The target is an RNA-binding S4 domain-containing protein from Acidobacteriota.

Target sequence: MADRVRLDVFLDVACLAKTRSQAKELCDGGKVEVNGERAKPHRLVGAGDRIKLTLGPGRKREVVVREVRDTHVSKAEARTLYEDVTPPPTPEELALRRMAPPPAPPKGWGRPEKKDRRALERLRGRK

Starting nanobody, numbered sequentially along the chain: QVQLVESGGGLVQPGRSLRLSCAASGYTLSGNLVAWYRQAPGKQRELVASIFSDGGTIYADSVKGRFTISRDNGKNTVYLQMNSLKPEDTAVYYCNVQQGNYWGQGTQVTVSS

Co-folded model of the target and the binder:
């Protein structure tokens, strides 16, 4: 049984990212911290590590690893690999959500058009 | 305000036992993930043990079989029973609640002849 796995593998197997490629993109984009430090996709993680995902302005998810797998498991089993410890949003985070509900910038400023919004959303999730 | 207070540290001889307590006020520990960390001089802080919301536990390899984390919800307190203490266990021990990232002040444990 593996004691530690790569961060990108864990995020994929635990269904915290849709694919391993997305997991790598999140890490490379600075969207993933392990124990308070930005982490590369190859960073080894194991039980007890705290992982924070930044999912958008004022939006986060924080989990603590319970155990790791190096192969895919069912979606139900994937949820047992961690405990969700995401705290309630702070007032600053709530304000960010209101100011930047991924607003479609109007042409010239504000929220992009539909195709441009999808490009922006792709940069956050990188797929 | 949330406060976590560790107690039970001290100076003991190798092979002896200590029990650490983490009492919380302003926050309910039941249903939350609580951990013990330790930091020895000149070293980074390391995880010792965690107790998950459902009562599941994990331990660092260096303490497995010797230390036991437990929770008393009626007293809003988490314990770390430390048996067969070694000089390598010398450190300041900290209680942490992962939700909200609350920390106690720490309690010193020194294992020495």
């Amino acid at each position: 049984m593996a004691d530690r796995v790569r961060l990108d593998v864990f995020l994929d197997v635990a269904c915290l990212a849709k694919t391993r490629s997305q997991a790598k993109e999140l890490c490379d984009g600075g969207k993933v911290e392990v124990n308070g430090e930005r982490a590369k996709p190859h960073r080894l993680v194991g039980a007890g590590d705290r992982i924070k995902l930044t999912l958008g302005p004022g939006r986060k998810r924080e989990v603590v690893v319970r155990e790791v797998r190096d192969t895919h498991v069912s979606k139900a089993e994937a949820r047992t690999l961690y405990e969700d410890v995401t705290p309630p949003p702070t007032p600053e985070e709530l304000a960010l959500r209101r100011m930047a509900p991924p607003p479609a910038p109007p042409k010239g400023w504000g929220r992009p058009e539909k195709k441009d919004r999808r490009a922006l959303e792709r940069l956050r999730g990188r797929k | 305000q949330v406060q976590l207070v560790e107690s039970g540290g001290g100076l003991v001889q190798p092979g002896r036992s200590l029990r650490l307590s983490c009492a919380a006020s302003g926050y309910t520990l039941s249903g939350n993930l609580v951990a013990w960390y330790r930091q020895a001089p000149g070293k980074q802080r390391e995880l010792v043990a965690s107790i998950f919301s459902d009562g599941g536990t994990i331990y660092a390899d260096s303490v497995k079989g010797r230390f036991t984390i437990s929770r008393d919800n009626g007293k809003n307190t988490v314990y770390l029973q430390m048996n067969s203490l070694k000089p390598e266990d010398t450190a300041v021990y900290y209680c942490n609640v992962q939700q909200g990232n609350y920390w106690g002040q720490g309690t010193q444990v020194t294992v020495s002849s």

All structures and binding outcomes described here come from computational prediction, not from measurement.

The first round makes the substitution L33T in CDR1 of the nanobody, and predicted binding is reduced. In the starting design, L33 packs against target residues V64 and E83. Threonine forms a hydrogen bond to E83 but gives up that packing. The result suggests that a polar group is a poor exchange for nonpolar contact here, even when it finds a partner. The starting design remains the template, the best design so far, on which the next substitution is made.

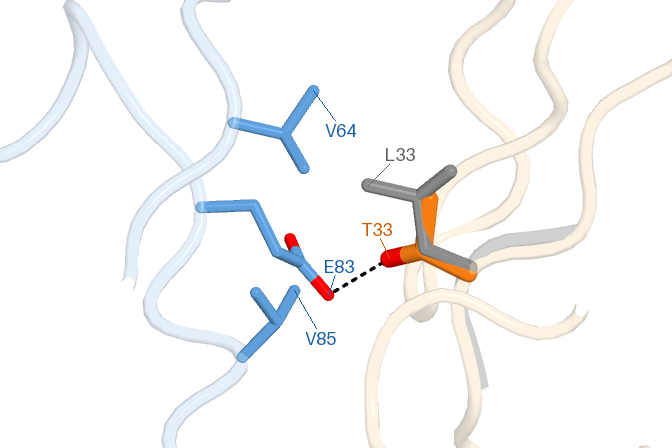
L33T with target residues V64, E83 and V85, showing the old side chain in gray, the new one in orange and the target's residues in blue. Here and below, any dashes link polar atoms that lie close in one sampled model; the text follows the consensus of the predictions, so the two can differ.

S53L, in CDR2, is predicted to be strongly deleterious. The serine hydrogen-bonds to target E83 through both its backbone and its side chain. With leucine, the complex cannot be modelled with confidence, so there are no reliable new contacts to compare. Leucine is bulkier and has no hydroxyl, and either difference could disrupt the pairing with E83. The template keeps S53.

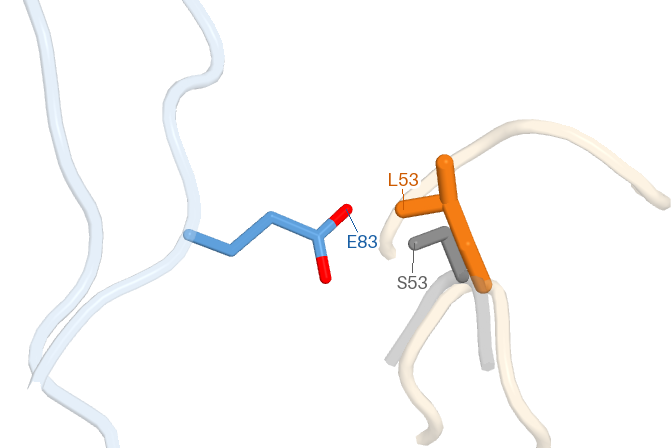
S53L laid onto the template's pose, beside target E83.

In CDR3, Q98Y leaves predicted binding essentially unchanged. Q98 makes backbone and side-chain hydrogen bonds to target R50 and rests against V64 and V85. Tyrosine keeps both valine contacts, packs on R50 instead of bonding to it, and hydrogen-bonds to target E62. Meanwhile, nanobody Y37 and N96 gain hydrogen bonds to R50, and nanobody Q99 loses its contact with V85. These gains and losses appear to cancel, and the substitution is not kept.

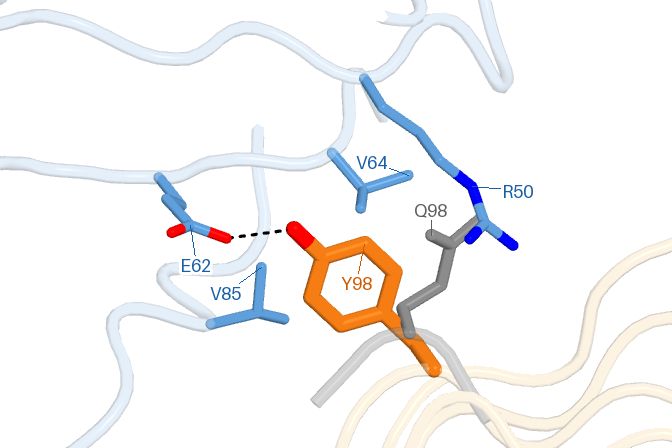
Q98Y with target residues R50, E62, V64 and V85.

The next round returns to CDR1 with L33V, which is predicted to be beneficial. Leucine packs on target V64 and E83, whereas the shorter valine packs on E83 and V85. Valine has nearly the same shape as threonine, with a methyl in place of the hydroxyl. Their opposite outcomes therefore suggest that this site favors a compact side chain provided it is nonpolar. The L33V design becomes the template.

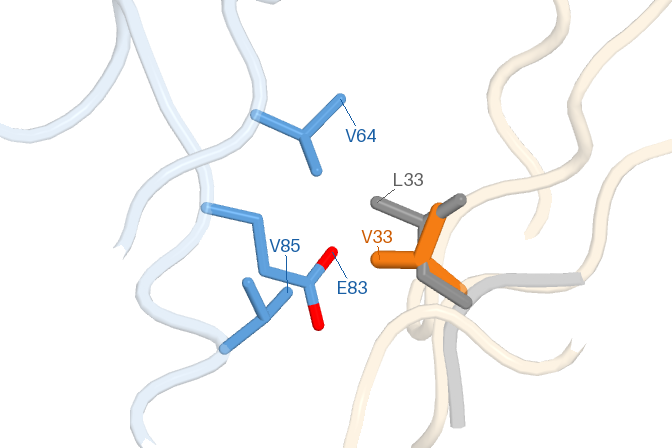
L33V with target residues V64, E83 and V85.

Q99I, in CDR3, is predicted to be neutral. Glutamine lies against V85 in a target loop, and isoleucine retains this contact while also reaching P87. A hydrophobic side chain seems a natural match for valine and proline, but the extra packing alone is apparently not enough to matter. Q99 stays in the template.

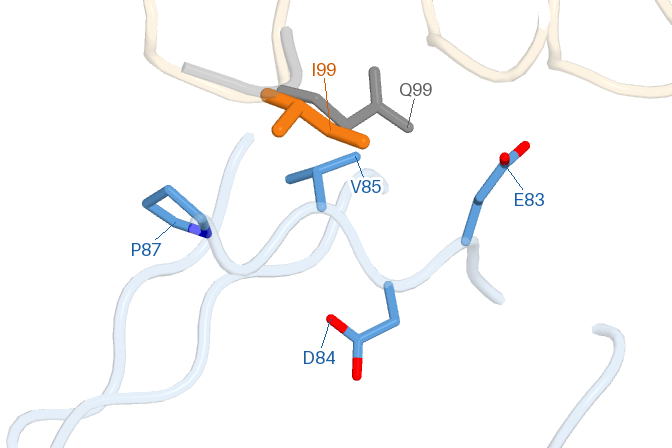
Q99I with target residues E83, D84, V85 and P87.

With S53D in CDR2, predicted binding is greatly reduced. The serine's hydrogen bonds to target E83 give way to a model with no dependable binding arrangement. Aspartate is small and polar, but it would place a negative charge next to the glutamate and cannot normally donate a side-chain hydrogen bond. Together with the leucine result, this points to a need for a small, uncharged donor, and serine is retained.

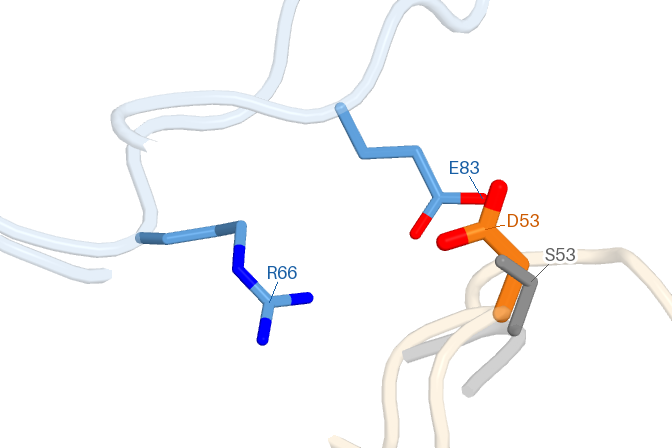
S53D laid onto the template's pose, with target residues R66 and E83.

Predicted binding is improved by the CDR3 substitution Q99R. Where glutamine only packs on target V85, arginine packs on V85 and P87 and hydrogen-bonds to the backbone of D84 and T86. Isoleucine reached the same valine and proline without benefit, so the backbone bonds are the likely source of the gain. Arginine suits such a loop because its long aliphatic stem can lie along nonpolar residues while its guanidinium group donates to exposed carbonyls. The template now carries V33 and R99.

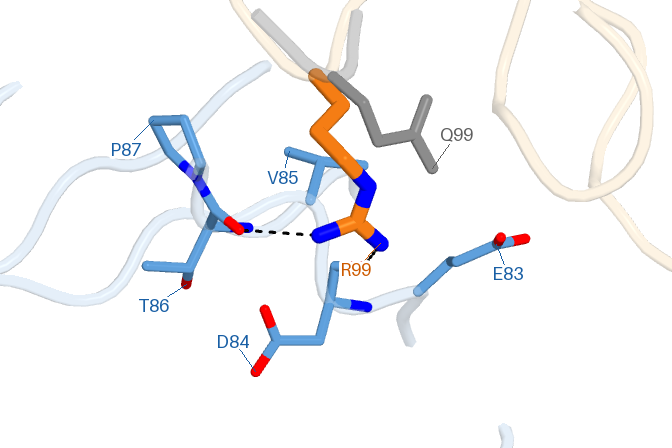
Q99R with target residues E83, D84, V85, T86 and P87.

The following round tests F52Q in CDR2, and it is predicted to be highly deleterious. The phenylalanine ring lies across target V64, R66 and E83, whereas the glutamine variant cannot be placed reliably on the target. A flexible polar side chain probably cannot replace the broad, flat surface that the ring offers to the valine and to the aliphatic parts of the charged residues. F52 is kept.

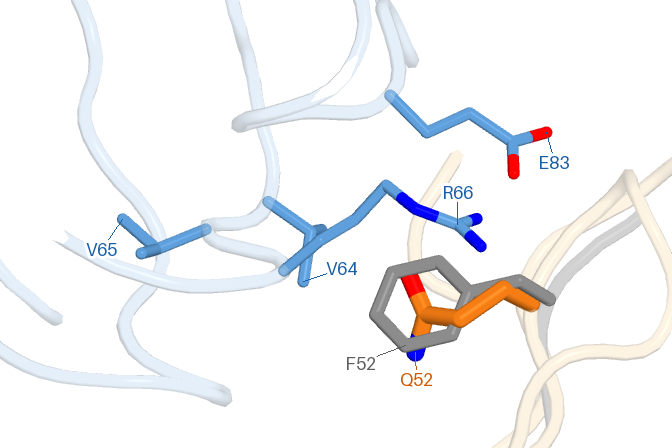
F52Q laid onto the template's pose, with target residues V64, V65, R66 and E83.

G56S, also in CDR2, has no appreciable effect on predicted binding. Glycine and serine alike only graze target R66. Nanobody F52 picks up a contact with V65, but without evident benefit. Position 56 seems to lie at the rim of the interface, where a small side chain is tolerated, and the template stays as it is.

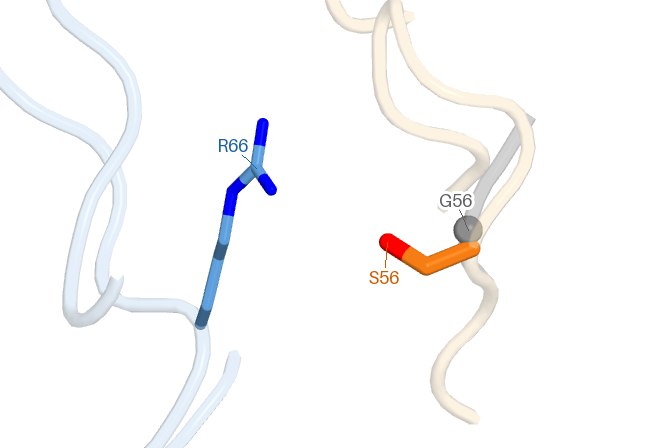
G56S beside target R66.

For Y59F in CDR2, the prediction is again neutral. Neither tyrosine nor phenylalanine makes a persistent contact with the target, so removing the hydroxyl costs no interaction across the interface. The substitution is not carried forward.

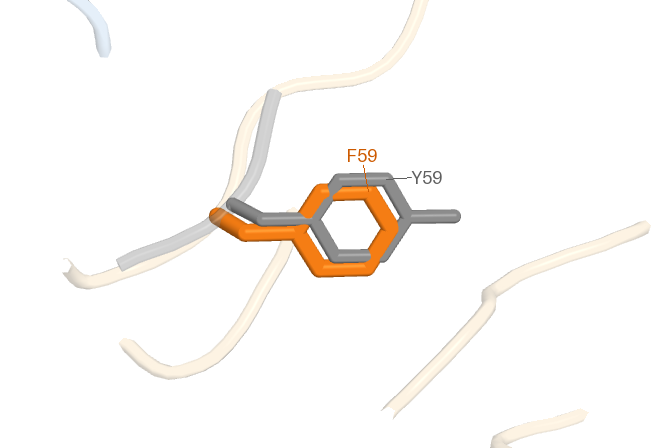
Y59F, with no target residue close enough to be drawn.

Y59R likewise leaves predicted binding about where it was. Arginine replaces the aromatic ring with a long, charged side chain, yet it too forms no lasting target contact. That both conservative and drastic changes are tolerated suggests this position is outside the binding surface. The template retains Y59.

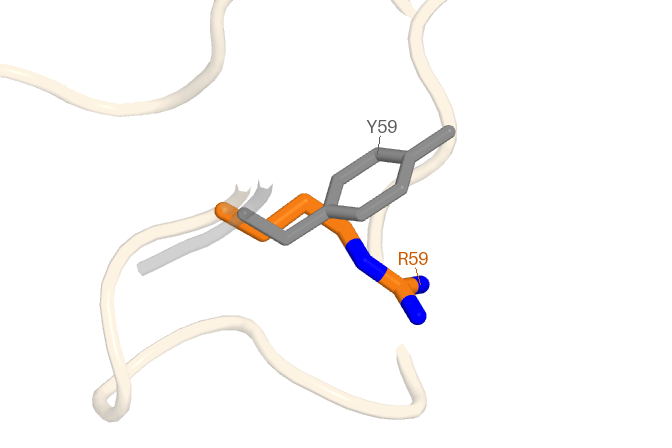
Y59R, with no target residue near enough to appear.

The CDR2 substitution F52W sharply reduces predicted binding. Tryptophan preserves the phenylalanine's contacts with target V64, R66 and E83 and adds V65. Elsewhere, however, nanobody V33 loses its packing on V85, and framework residue L47 loses its packing on target G48. The larger ring may prevent the rest of the nanobody from seating closely. With the glutamine result, this implies that both size and nonpolar character matter at position 52, which remains phenylalanine.

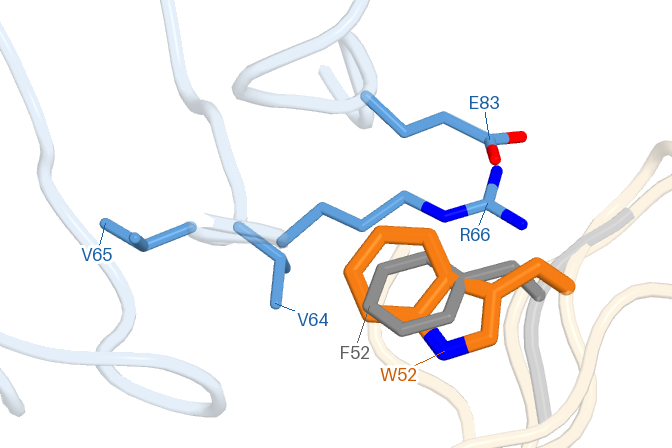
F52W with target residues V64, V65, R66 and E83.

I58Y, further along CDR2, is predicted to be markedly deleterious. Isoleucine packs against target A47, and tyrosine extends this contact to G48. At the same time, nanobody F52 gains contact with V65 but loses it with E83. One possible reading is that the bulky tyrosine shifts the CDR2 surface out of its preferred fit, although these modest contact changes do not fully explain so large an effect. I58 stays.

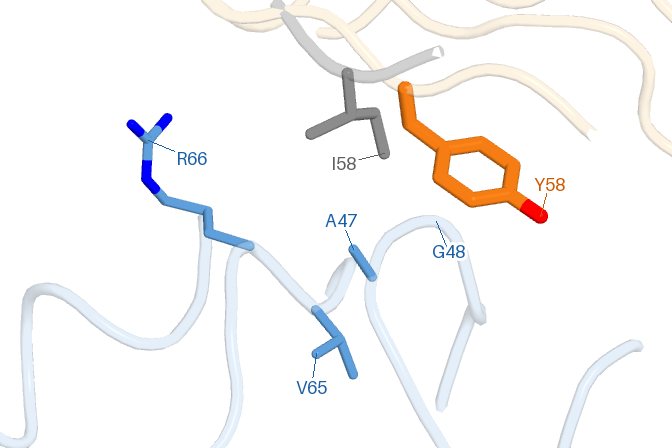
I58Y with target residues A47, G48, V65 and R66.

In the next round, Q98P in CDR3 is predicted to be beneficial. The glutamine's hydrogen bonds to target R50 disappear, and proline packs on R50 while keeping the contacts with V64 and V85. Nanobody N96 gains a hydrogen bond to R50, and V33 loses a contact it makes with V64 in the current template. Tyrosine at position 98 produced similar packing and the same N96 bond with a neutral outcome, albeit in an earlier template, so the contacts alone do not account for the gain. Proline's compact ring or its restriction of the CDR3 backbone may be responsible. P98 joins V33 and R99 in the template.

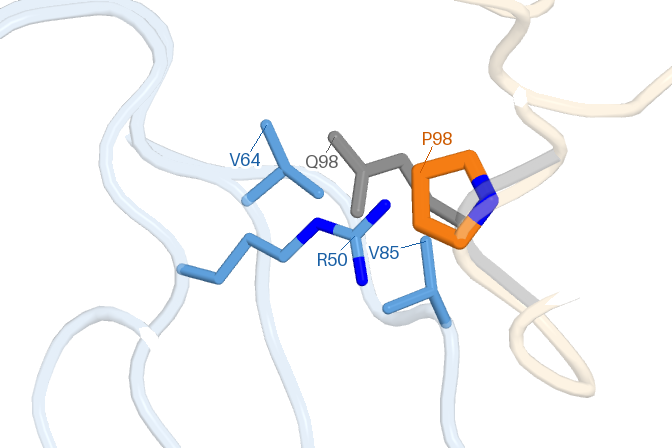
Q98P with target residues R50, V64 and V85.

Predicted binding is reduced when CDR3 receives R99F. In this template, arginine packs on target V85 and P87 and hydrogen-bonds to the T86 backbone. Phenylalanine spreads over V85, T86, P87 and P88, but its ring cannot make that bond. As with isoleucine, broader nonpolar contact does not match arginine, which supports the inference that this loop rewards a hydrogen-bond donor able to reach its backbone. R99 is retained.

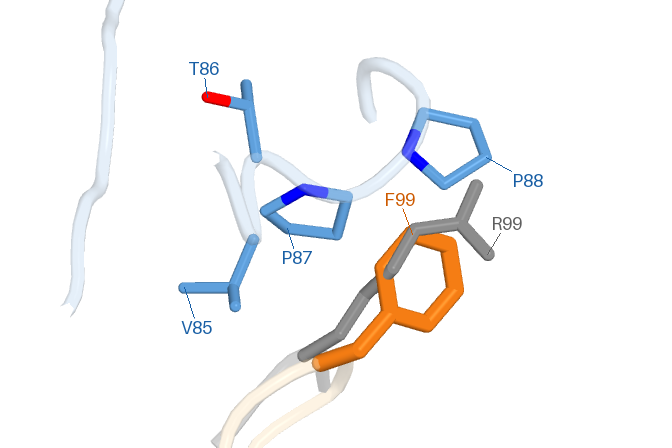
R99F with target residues V85, T86, P87 and P88.

N101F, also in CDR3, is predicted to be deleterious. The asparagine hydrogen-bonds to target R50, whereas phenylalanine rests against E62 instead. The bond from nanobody N96 to R50 is lost as well. The substitution thus seems to dismantle the polar arrangement around the target arginine, for which contact between a ring and a glutamate is poor compensation. The template keeps N101.

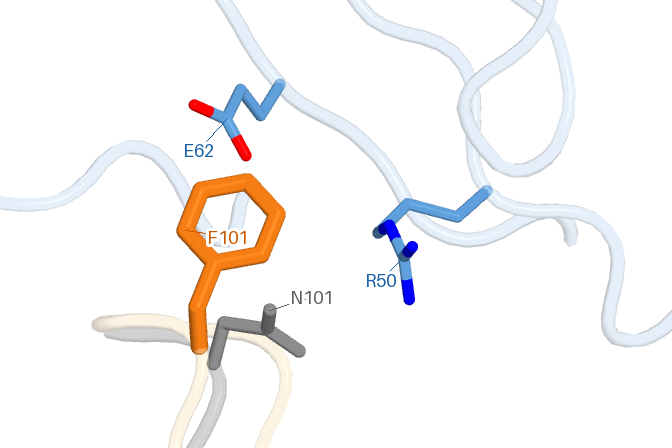
N101F with target residues R50 and E62.

The best design overall carries L33V, Q98P and Q99R. Its predicted binding is greatly improved over the starting design, and its interface is modelled with confidence.

Final sequence: QVQLVESGGGLVQPGRSLRLSCAASGYTLSGNVVAWYRQAPGKQRELVASIFSDGGTIYADSVKGRFTISRDNGKNTVYLQMNSLKPEDTAVYYCNVPRGNYWGQGTQVTVSS

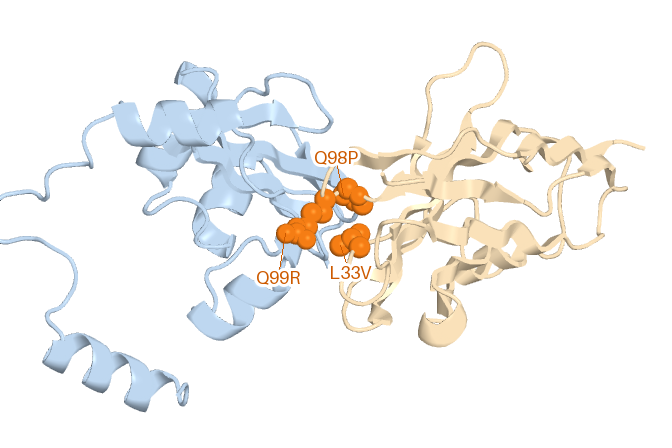
The whole final complex, with the target in pale blue, the nanobody in pale orange and the side chains that differ from the start as orange spheres.

For this target, the predictions favor closely fitted nonpolar side chains over the strand residues V64 and E83 and the nearby loop residue V85. On the nanobody, this means phenylalanine at 52, a compact valine at 33 and proline at 98. Isoleucine at 58 covers target A47, and L47 rests on target G48, although L47 itself was not varied.

Around this packing, the predictions favor specific polar partners. Target E83 takes hydrogen bonds from a small, uncharged serine at nanobody position 53, target R50 is held by N96 and N101, and target R66 forms a salt bridge with D54. Neither N96 nor D54 was substituted, so their importance is inferred from contacts alone. The target loop from V85 to P87 is best served by arginine at 99, which both packs on it and bonds to its backbone.

The changes to avoid, by these predictions, are bulk or negative charge at 53, a polar side chain at 33 or 52, larger aromatics at 52 or 58, and phenylalanine in place of the hydrogen-bonding residues at 99 and 101. The substitutions tried at 56 and 59 make little difference. Added contact is not in itself a gain on this surface: the favored side chains fit the available space and preserve their neighbors' key interactions.